# Holding a flexible tail: an antibody against a sulfur carrier

How do you grip a protein tail that has almost no side chains? The sulfur carrier subunit of molybdopterin synthase from Leeuwenhoekiella aequorea ends in a pair of glycines, which offer a binder little beyond backbone and a terminal carboxylate. Nearby, a small sheet and its loops mix greasy side chains with polar ones.

The target sequence: MTITLKYFGQLAEVFETSEETRDLENINVTDLIKEISSGYDLDHIPYQIAVNQRIIDCNEQVNLNDGDTLALLPPFAGG

The starting antibody Fv, heavy and light variable domains: VH: EVQLQQSGPELVKPGASVKISCKTSGYTFTDHSMYWVKQSLGKSLEWIGGNLLGIDILTYKQFFKGKATLTVDKSSSTAYMELRSLTSEDSAVYYCARNKDKDKQAMDFWGQGTSVTVSS VL: DIVMTQSQKFMSTSVGDRVSVTCKSSQNVENALAWYQQKPGQSPKALIYSASNRLSGVPDHFTGSGSGTDFTLTISNVQSADLAEYFCQQTLLYPWTFGGGTKLEIK

In silico complex, binder last:
């Protein structure tokens, strides 16, 4: 399945892009975040996750579907 | 001058729905996030949720998911909140308020408030 | 959700006094804290953003301080027009959350 990742604010600088796509097998948000954060120092940056333009709870298990968009939102991202 | 003009008071029956409007003027509507706040008589302010208009993202406090639906009409610079399945616990004053700036976060302009009374 | 606690629900003071309204967050919110004033029958008015910065038009006898989890709004030389309820709010993470409020009475 194809997932669009969007990085806002400070996170766009960390990942050196504001957007990318990934072809993935069945995955939930928690596991995808672990995968994309591997090799980056995100532990000290607060951020929240939106799936398809809706912020999700940090404890929420969300499975991703083909065509879904995942946004990483540090503080101040919403304008 | 920045203004947020809310729709008038609502007196409704239990189980009904209401839709509160918040018409804005004096600034670029999509440059500022819009938030909604509940204040029951004698109680604190409760943040309901918001539309992060610059990036088109919605956020809700969990308690209000399923109770409140936030929408906007960008062509009329108007934000809306619909409250459904009303009970007496929903009787309150409801405010819209915009965010100041992305770097300087505070709700700097507020609507005048909309009183919702749910008669039992 | 981040819980914001204002332990002082009601305060009584006199014109000319100095009062401090406290606010504690359940976790580190850095400096992402706002203060609001609500006078009877009115909408809230923002006083402070980012813990210590006054909004335009806010009198300089309002001073915000603190960071992390402990925050204070200081009202020096209290005036009769300062009769209001004061709320803190964290703005670091959604959902944004308010403190329970502190009602200031002027004797």
């Amino acid at each position: 399945m194809t997932i669009t990742l969007k990085y806002f604010g400070q996170l766009a600088e960390v990942f050196e892009t504001s957007e990318e796509t990934r072809d993935l097998e069945n995955i939930n948000v928690t596991d995808l975040i672990k995968e994309i954060s591997s090799g980056y120092d995100l532990d000290h940056i607060p951020y929240q996750i939106a799936v398809n333009q809706r912020i999700i709870d940090c404890n929420e298990q969300v499975n991703l579907n083909d065509g879904d968009t995942l946004a990483l939102l540090p503080p101040f991202a919403g304008g | 001058e920045v203004q947020l003009q809310q729709s008038g008071p609502e007196l409704v029956k239990p189980g009904a729905s209401v839709k509160i409007s918040c018409k804005t003027s004096g600034y670029t509507f999509t440059d500022h996030s819009m938030y909604w706040v509940k204040q029951s008589l004698g109680k604190s302010l409760e943040w309901i949720g918001g539309n992060l208009l610059g990036i088109d993202i919605l956020t809700y406090k969990q308690f209000f998911k399923g109770k409140a639906t936030l929408t906007v009409d960008k062509s009329s610079s108007t934000a809306y909140m619909e409250l459904r399945s009303l009970t007496s616990e929903d009787s309150a004053v409801y405010y819209c308020a915009r965010n100041k700036d992305k770097d300087k976060q505070a709700m700097d302009f507020w609507g005048q408030g909309t009183s919702v009374t749910v008669s039992s | 959700d981040i819980v914001m606690t204002q332990s002082q629900k009601f305060m009584s003071t006199s014109v000319g006094d100095r009062v401090s309204v406290t606010c504690k967050s359940s976790q580190n919110v850095e400096n992402a804290l706002a203060w609001y004033q609500q006078k009877p029958g009115q909408s809230p008015k923002a006083l402070i953003y980012s813990a210590s910065n006054r909004l335009s038009g806010v009198p300089d006898h309002f001073t915000g301080s603190g960071s992390g989890t402990d925050f204070t709004l200081t009202i020096s030389n209290v005036q009769s027009a300062d009769l209001a309820e004061y709320f803190c709010q964290q703005t670091l993470l959604y959902p944004w959350t308010f403190g329970g409020g502190t009602k200031l009475e002027i004797k």

Numbering runs sequentially along each chain, without an antibody scheme. Every structure and binding outcome here comes from computation rather than experiment. Each trial mutates the best design so far, called the template, and is compared with it.

## CDR-H3 and its partners in other loops

Q: In trial 1, heavy Asp101 grazes target Gly79, while light Tyr94 rests on target Ile55 and hydrogen-bonds through its backbone to target Gln48. Is heavy p.Asp101Asn/light p.Tyr94Arg expected to be affinity-enhancing or affinity-reducing?

A: Expected to be strongly reducing, so the template stays. No reliable binding pose emerges. Arginine may be a poor substitute for a ring lying against isoleucine, though the pair cannot be separated.

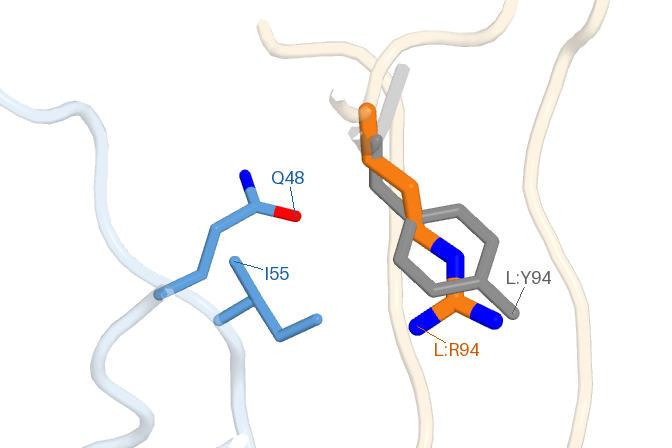
Light p.Tyr94Arg, overlaid on the template's pose near target Gln48 and Ile55, with the old side chain gray, the new one orange and target residues blue. Dashes in these pictures mark polar contacts in a single prediction; the text goes by what most predictions agree on, which may be fewer bonds.

Q: Trial 2 changes heavy Asp101 again, along with heavy Gln105, which leans on target Phe76. Please excuse the basic question, but what does heavy p.Asp101Gly/p.Gln105Asn do to affinity?

A: It is predicted to leave it about alone, and the template stands. The shorter heavy Asn105 only brushes target Pro75 and Phe76. Heavy Asp103 picks up packing on that phenylalanine, perhaps offsetting what heavy Leu52 and Lys102 lose on the tail.

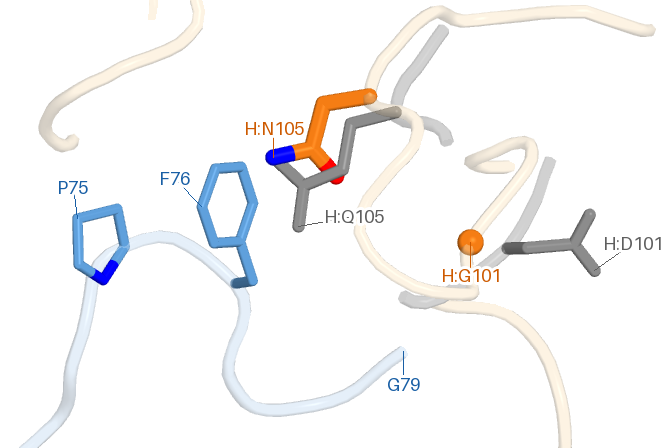
Heavy p.Asp101Gly/p.Gln105Asn beside target Pro75, Phe76 and Gly79.

## CDR-H2 along the sheet

Q: Heavy Gly54 skims target Gly78, and heavy Ile55 packs against target Phe8 and Gly78. Is trial 3, heavy p.Gly54Phe/p.Ile55Val, harmful or helpful?

A: Neither, by prediction, and it is not kept. The pose shifts, with heavy Phe54 reaching target Phe76 and heavy Val55 retaining target Phe8. Heavy Ser33 and Asn99 lose their hydrogen bonds to the tail while heavy Asp103 gains one, so this looks like an even trade.

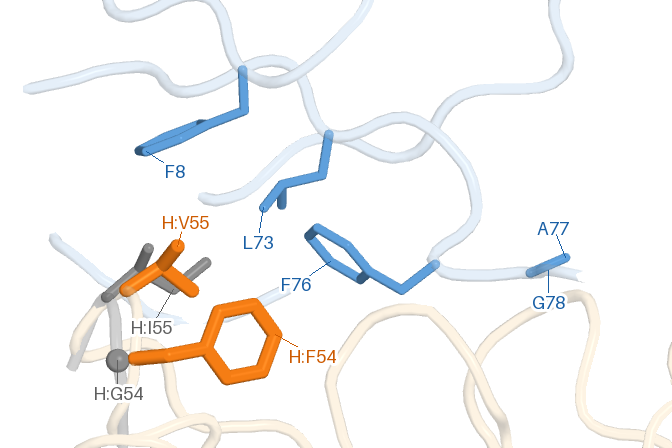
Heavy p.Gly54Phe/p.Ile55Val near target Phe8, Leu73, Phe76 and Gly78.

Q: The backbone of heavy Asp56 bonds to target Gln53, heavy Ile57 nestles among target Ala50, Gln53, Ile55 and Leu73, and heavy Asp101 grazes the tail. What is your verdict on trial 4, heavy p.Asp56Phe/p.Ile57Pro/p.Asp101Gly: a help, a hindrance or neither?

A: A major predicted hindrance, leaving no dependable pose and the template unchanged. Trial 2 tolerates the glycine, so suspicion falls on CDR-H2. Proline could distort a stretch that pairs with the target's backbone.

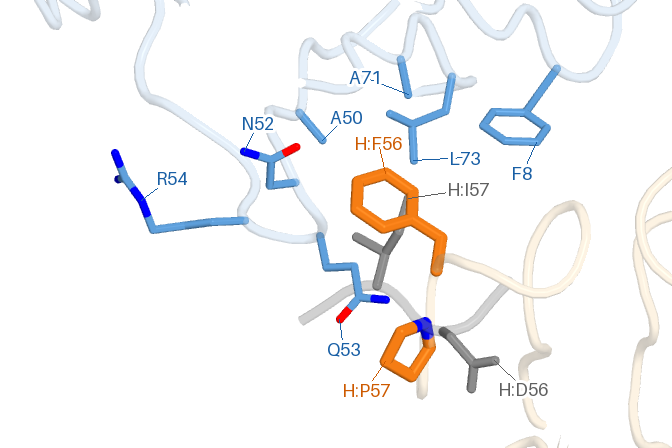
Heavy p.Asp56Phe/p.Ile57Pro near target Phe8, Ala50, Gln53 and Leu73.

Q: Trial 5 revisits heavy Asp56, bonded to target Gln53, together with heavy Lys102 and Gln105, which lie against target Gly79 and Phe76 respectively. Would heavy p.Asp56Thr/p.Lys102Ser/p.Gln105Tyr tighten or loosen the grip?

A: Loosen it greatly, the prediction says, so it is dropped. The complex has no convincing arrangement. Tyrosine might crowd target Phe76, or losing the aspartate might unsettle CDR-H2; the contacts cannot decide.

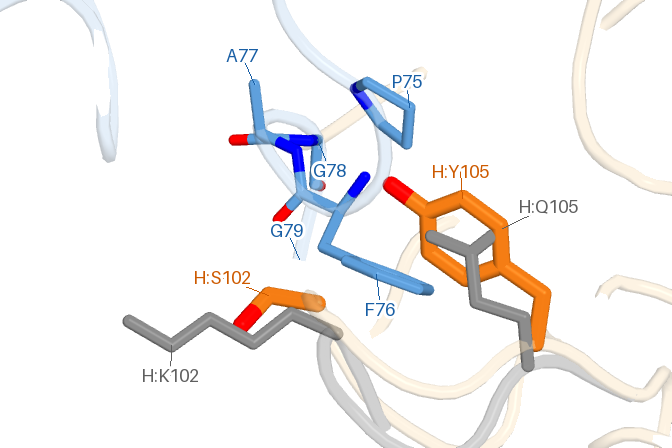
Heavy p.Lys102Ser/p.Gln105Tyr, overlaid on the template's pose by the target tail from Pro75 to Gly79.

## CDR-L3 and the heavy chain beside it

Q: Heavy Leu52 sits against target Gly78, and light Tyr94 meets target Gln48 and Ile55. Should trial 6, heavy p.Leu52Lys/light p.Tyr94Ile, be considered a gain-of-binding variant?

A: No, it is predicted to lose binding badly, and the template stays. Again the pose is unresolved. Both replacements of light Tyr94 fare poorly, hinting that its ring matters, although placing lysine in a nonpolar contact could also be costly.

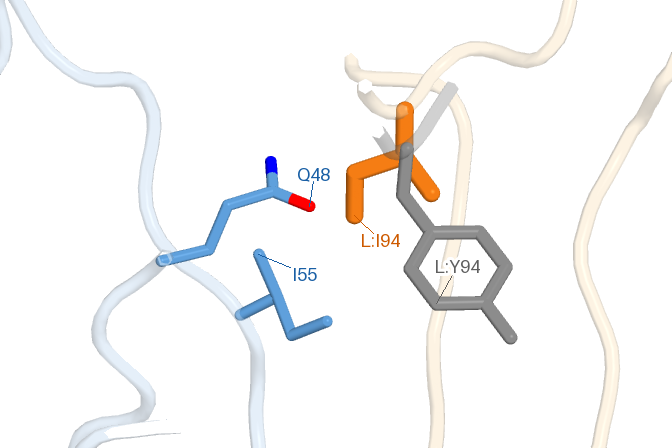
Light p.Tyr94Ile, overlaid on the template's pose near target Gln48 and Ile55.

Q: In trial 7, heavy Gln105 leans on target Phe76 and light Leu93 on target Gln48. Is heavy p.Gln105Gly/light p.Leu93Phe expected to enhance or reduce affinity?

A: Expected to enhance it, and this becomes the template. Light Phe93 spans target Pro46 and Gln48, while heavy Gly105 hardly meets target Phe76. Heavy Ser33 and Gly54 gain backbone bonds to target Gly79 and Gly78 respectively, and heavy Ile55 reaches target Leu73. A ring suits a proline surface, and glycine may let the tail settle, but neither mutation earns the credit alone.

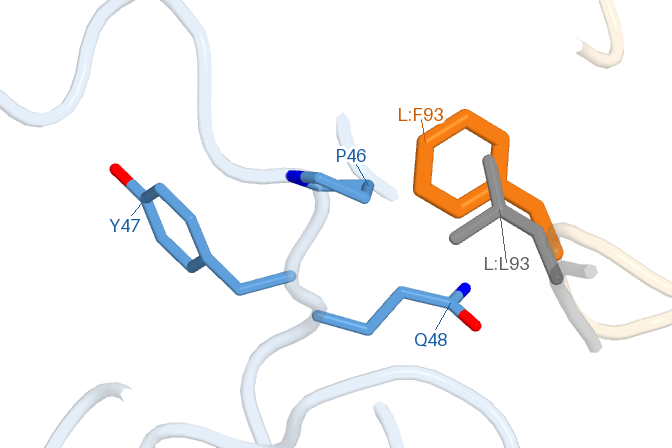
Light p.Leu93Phe against target Pro46, Tyr47 and Gln48.

## Around the glycine tail

Q: Heavy Ser33 hydrogen-bonds to the backbone of target Gly78 and Gly79, and heavy Thr59 touches target Ile55. What does trial 8, heavy p.Ser33Ile/p.Thr59Ser, do to affinity?

A: It reduces predicted affinity sharply and is discarded. No trustworthy pose remains. Isoleucine adds bulk and lacks serine's hydroxyl, a likely problem beside bare backbone, while the other mutation removes a methyl group that may help packing.

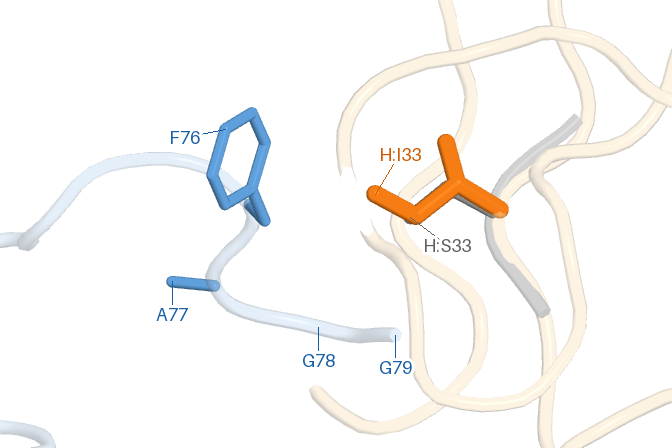
Heavy p.Ser33Ile, overlaid on the template's pose beside target Phe76 through Gly79.

Q: Heavy Ile55 now contacts target Phe8, Leu73, Ala77 and Gly78, whereas heavy Lys104 just brushes target Phe76. Is trial 9, heavy p.Ile55Asn/p.Lys104Met, harmful or helpful?

A: Very harmful in the model, so the template holds. The antibody finds no clear placement. The likelier cause is asparagine, whose amide would have few hydrogen-bond partners against those greasy side chains.

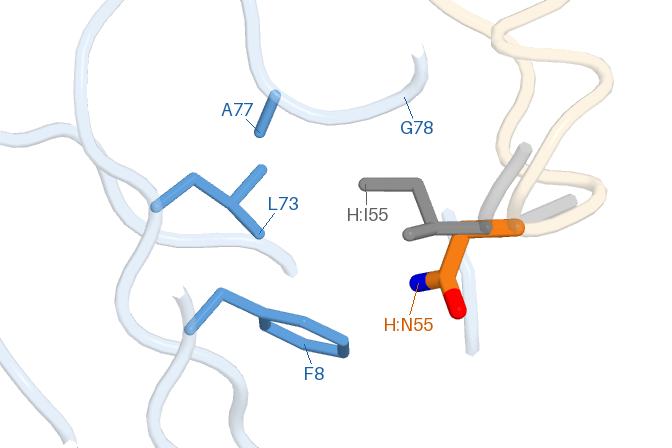
Heavy p.Ile55Asn, overlaid on the template's pose among target Phe8, Leu73, Ala77 and Gly78.

## The rim and the sheet face

Q: Heavy Asp103 and light Glu30 make only glancing contact, with target Phe76 and Pro46 respectively. Could you give a verdict on trial 10, heavy p.Asp103Glu/light p.Glu30Arg?

A: Neither help nor hindrance, as computed, and it is not adopted. Light Arg30 bonds to the backbone of target His44 and packs on target Pro46, but light Leu92 loses target Pro75. Heavy Glu103 stays peripheral. An exposed hydrogen bond competes with water and may be worth little.

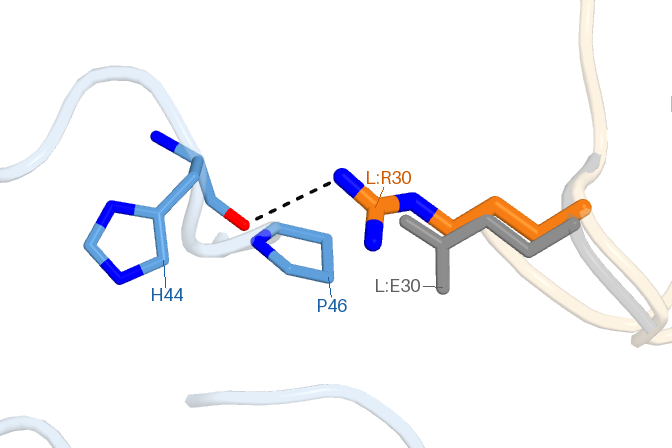
Light p.Glu30Arg beside target His44 and Pro46.

Q: Heavy Leu52 now only skirts target Ile55, Ala77 and Gly78, while heavy Ile57 covers target Ala50, Gln53, Ile55 and Leu73. Would trial 11, heavy p.Leu52Glu/p.Ile57Asp, tighten or loosen the grip?

A: Loosen it considerably, by prediction, so the template stays. The antibody takes a different pose, where heavy Asp57 forms a salt bridge with target Arg54 and heavy Glu52 grazes target Gln53. That ion pair apparently cannot repay the lost hydrophobic packing.

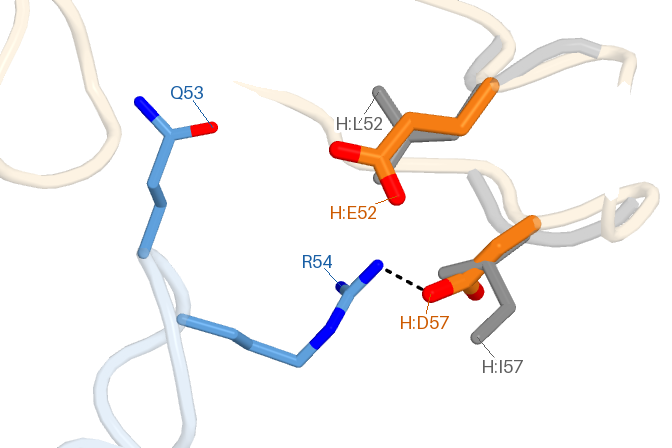
Heavy p.Leu52Glu/p.Ile57Asp near target Gln53 and Arg54, with the earlier binder overlaid on the new pose.

## The tail and its flanking prolines

Q: Heavy Ser33 holds both terminal glycines of the target, and heavy Gly105 lies just off target Phe76. Is trial 12, heavy p.Ser33Arg/p.Gly105Ser, a gain-of-binding variant?

A: No, a large loss is predicted, and it is set aside. Heavy Arg33 packs against target Phe76 and Ala77 and bonds to the latter's backbone; heavy Ser105 stays marginal. Heavy Gly54 loses its bond to the tail, and heavy Ile55 loses target Leu73 and Ala77. As in trial 8, a bulky replacement for the serine probably displaces the tail.

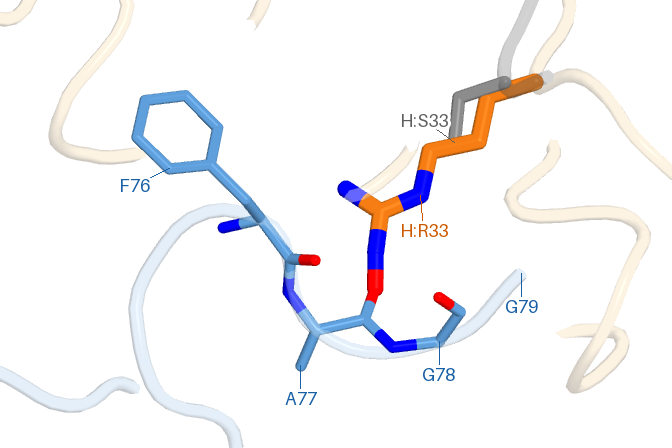
Heavy p.Ser33Arg beside target Phe76, Ala77, Gly78 and Gly79.

Q: Heavy Asp31 grazes the target's terminal glycines, heavy Lys104 brushes target Phe76, and light Leu92 packs on target Pro46 and Pro75. Is trial 13, heavy p.Asp31Ser/p.Lys104Met/light p.Leu92Tyr, expected to be enhancing or reducing?

A: Expected to be reducing, so the template stands. Light Tyr92 keeps both prolines and light Phe93 gains target Tyr47, but heavy Ser31 drifts out of contact and heavy Met104 adds little. Heavy Gly54 and Ile55 suffer the same losses as in trial 12, which may explain the decline without identifying its source.

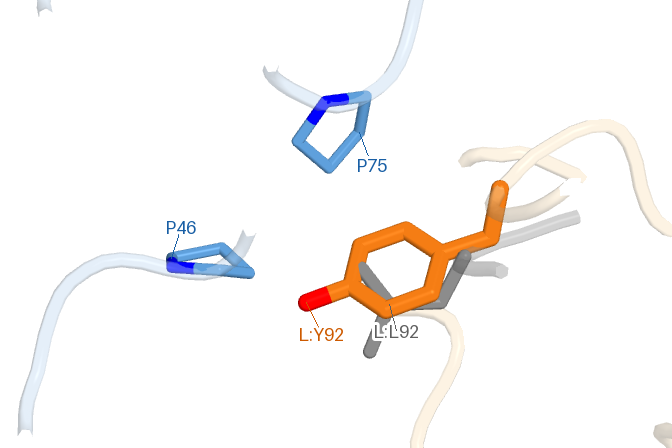
Light p.Leu92Tyr against target Pro46 and Pro75.

Q: Heavy Ile55 bridges target Phe8, Leu73 and the tail, while heavy Asn99 packs against target Gly79 and bonds to its backbone. What does trial 14, heavy p.Ile55Thr/p.Asn99Thr, do to affinity?

A: It cuts predicted affinity steeply and is not kept. No credible pose appears. One threonine brings a hydroxyl to a greasy patch, and the other may be too short to reach the terminus.

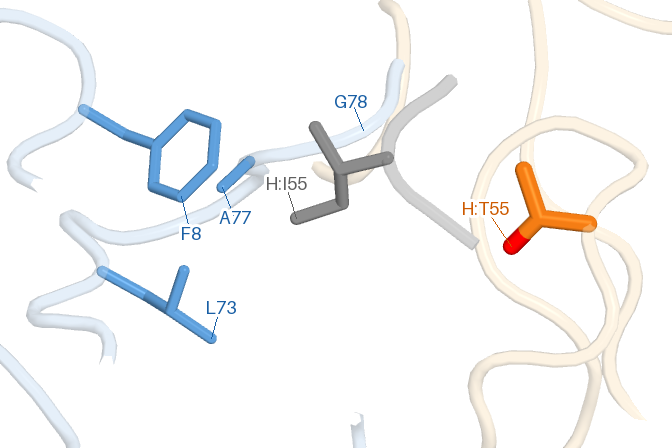
Heavy p.Ile55Thr, overlaid on the template's pose among target Phe8, Leu73, Ala77 and Gly78.

Q: Trial 15 pairs heavy Ile55, on that same patch, with light Ala32, which scarcely reaches target Phe76. Is heavy p.Ile55Val/light p.Ala32Leu harmful or helpful?

A: Helpful, according to the model, and it becomes the template. Heavy Val55 keeps target Phe8 and Gly78. Light Leu32 packs against target Pro75 and Phe76, light Thr91 joins it on the phenylalanine, and light Phe93 adds target Tyr47, though light Leu92 gives up target Pro75. The leucine plausibly fills a gap while valine preserves a nonpolar contact, but their shares are unknown.

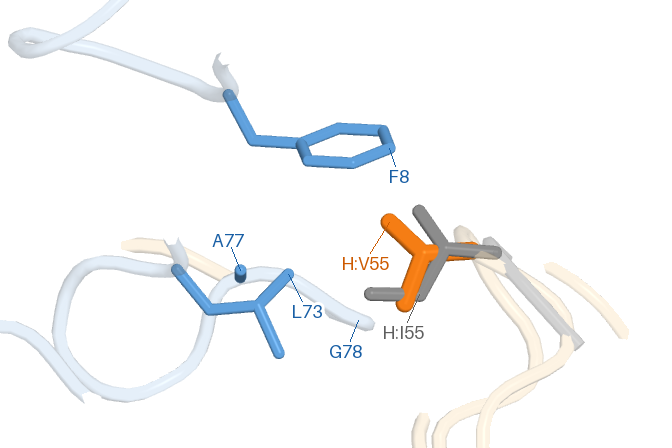
Heavy p.Ile55Val near target Phe8, Leu73, Ala77 and Gly78.

## The crest of CDR-H3

Q: Heavy Lys100 has no lasting target contact, while heavy Asp101 and Lys102 skim target Phe76 and Gly79, the latter lysine also nearing target Pro75. What is the verdict on trial 16, heavy p.Lys100Leu/p.Asp101Gly/p.Lys102Glu?

A: A predicted help, and it becomes the template. Heavy Leu100 and Glu102 make no steady contact, and heavy Gly101 only grazes target Gly79. The contacts do not explain the gain; loop shape or charge might.

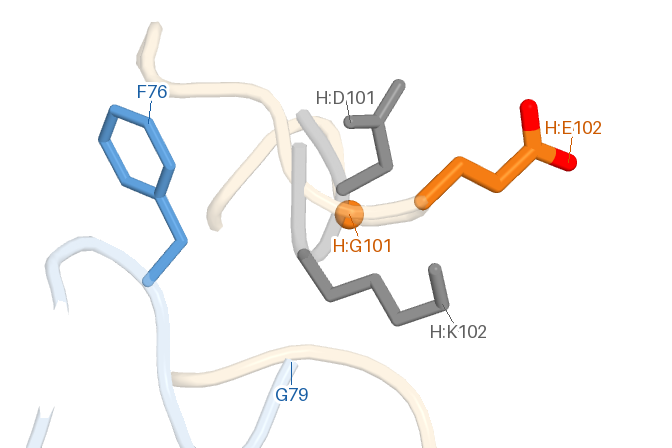
Heavy p.Asp101Gly/p.Lys102Glu near target Phe76 and Gly79.

## What this target asks of a binder

The best design carries heavy p.Ile55Val/p.Lys100Leu/p.Asp101Gly/p.Lys102Glu/p.Gln105Gly and light p.Ala32Leu/p.Leu93Phe. It is predicted to bind far better than the start, with a confidently modelled interface.

Its sequence: VH: EVQLQQSGPELVKPGASVKISCKTSGYTFTDHSMYWVKQSLGKSLEWIGGNLLGVDILTYKQFFKGKATLTVDKSSSTAYMELRSLTSEDSAVYYCARNLGEDKGAMDFWGQGTSVTVSS VL: DIVMTQSQKFMSTSVGDRVSVTCKSSQNVENLLAWYQQKPGQSPKALIYSASNRLSGVPDHFTGSGSGTDFTLTISNVQSADLAEYFCQQTLFYPWTFGGGTKLEIK

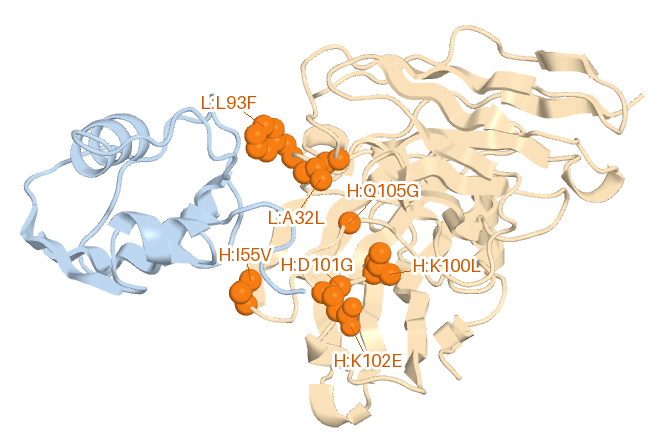
The whole final complex, with the target pale blue, the binder pale orange and side chains that differ from the start as orange spheres.

At the tail, the predictions favor compact hydrogen-bonding partners: heavy Ser33, Asn99 and the backbone of heavy Gly54 hold target Gly78 and Gly79.

On the sheet, they favor branched hydrocarbons, with heavy Val55 against target Phe8 and heavy Ile57 against target Ala50, Ile55 and Leu73. The backbones of heavy Asp56 and Leu58 bond to target Gln53, and heavy Leu58 also pairs with target Ile55.

From the light chain, they favor broad nonpolar surfaces. Light Leu32 covers target Pro75 and Phe76, with light Thr91 and Trp96 also on that ring. Light Phe93 spans target Pro46 to Gln48, and light Tyr94 rests on target Ile55.

Since mutations come in groups, the warnings are inferences. The predictions disfavor bulk at heavy 33, charge at heavy 52, polar side chains at heavy 55, proline or aspartate at heavy 57, and losing the ring at light 94. They give no reason to trade the nonpolar packing or the tail's hydrogen bonds for a new salt bridge.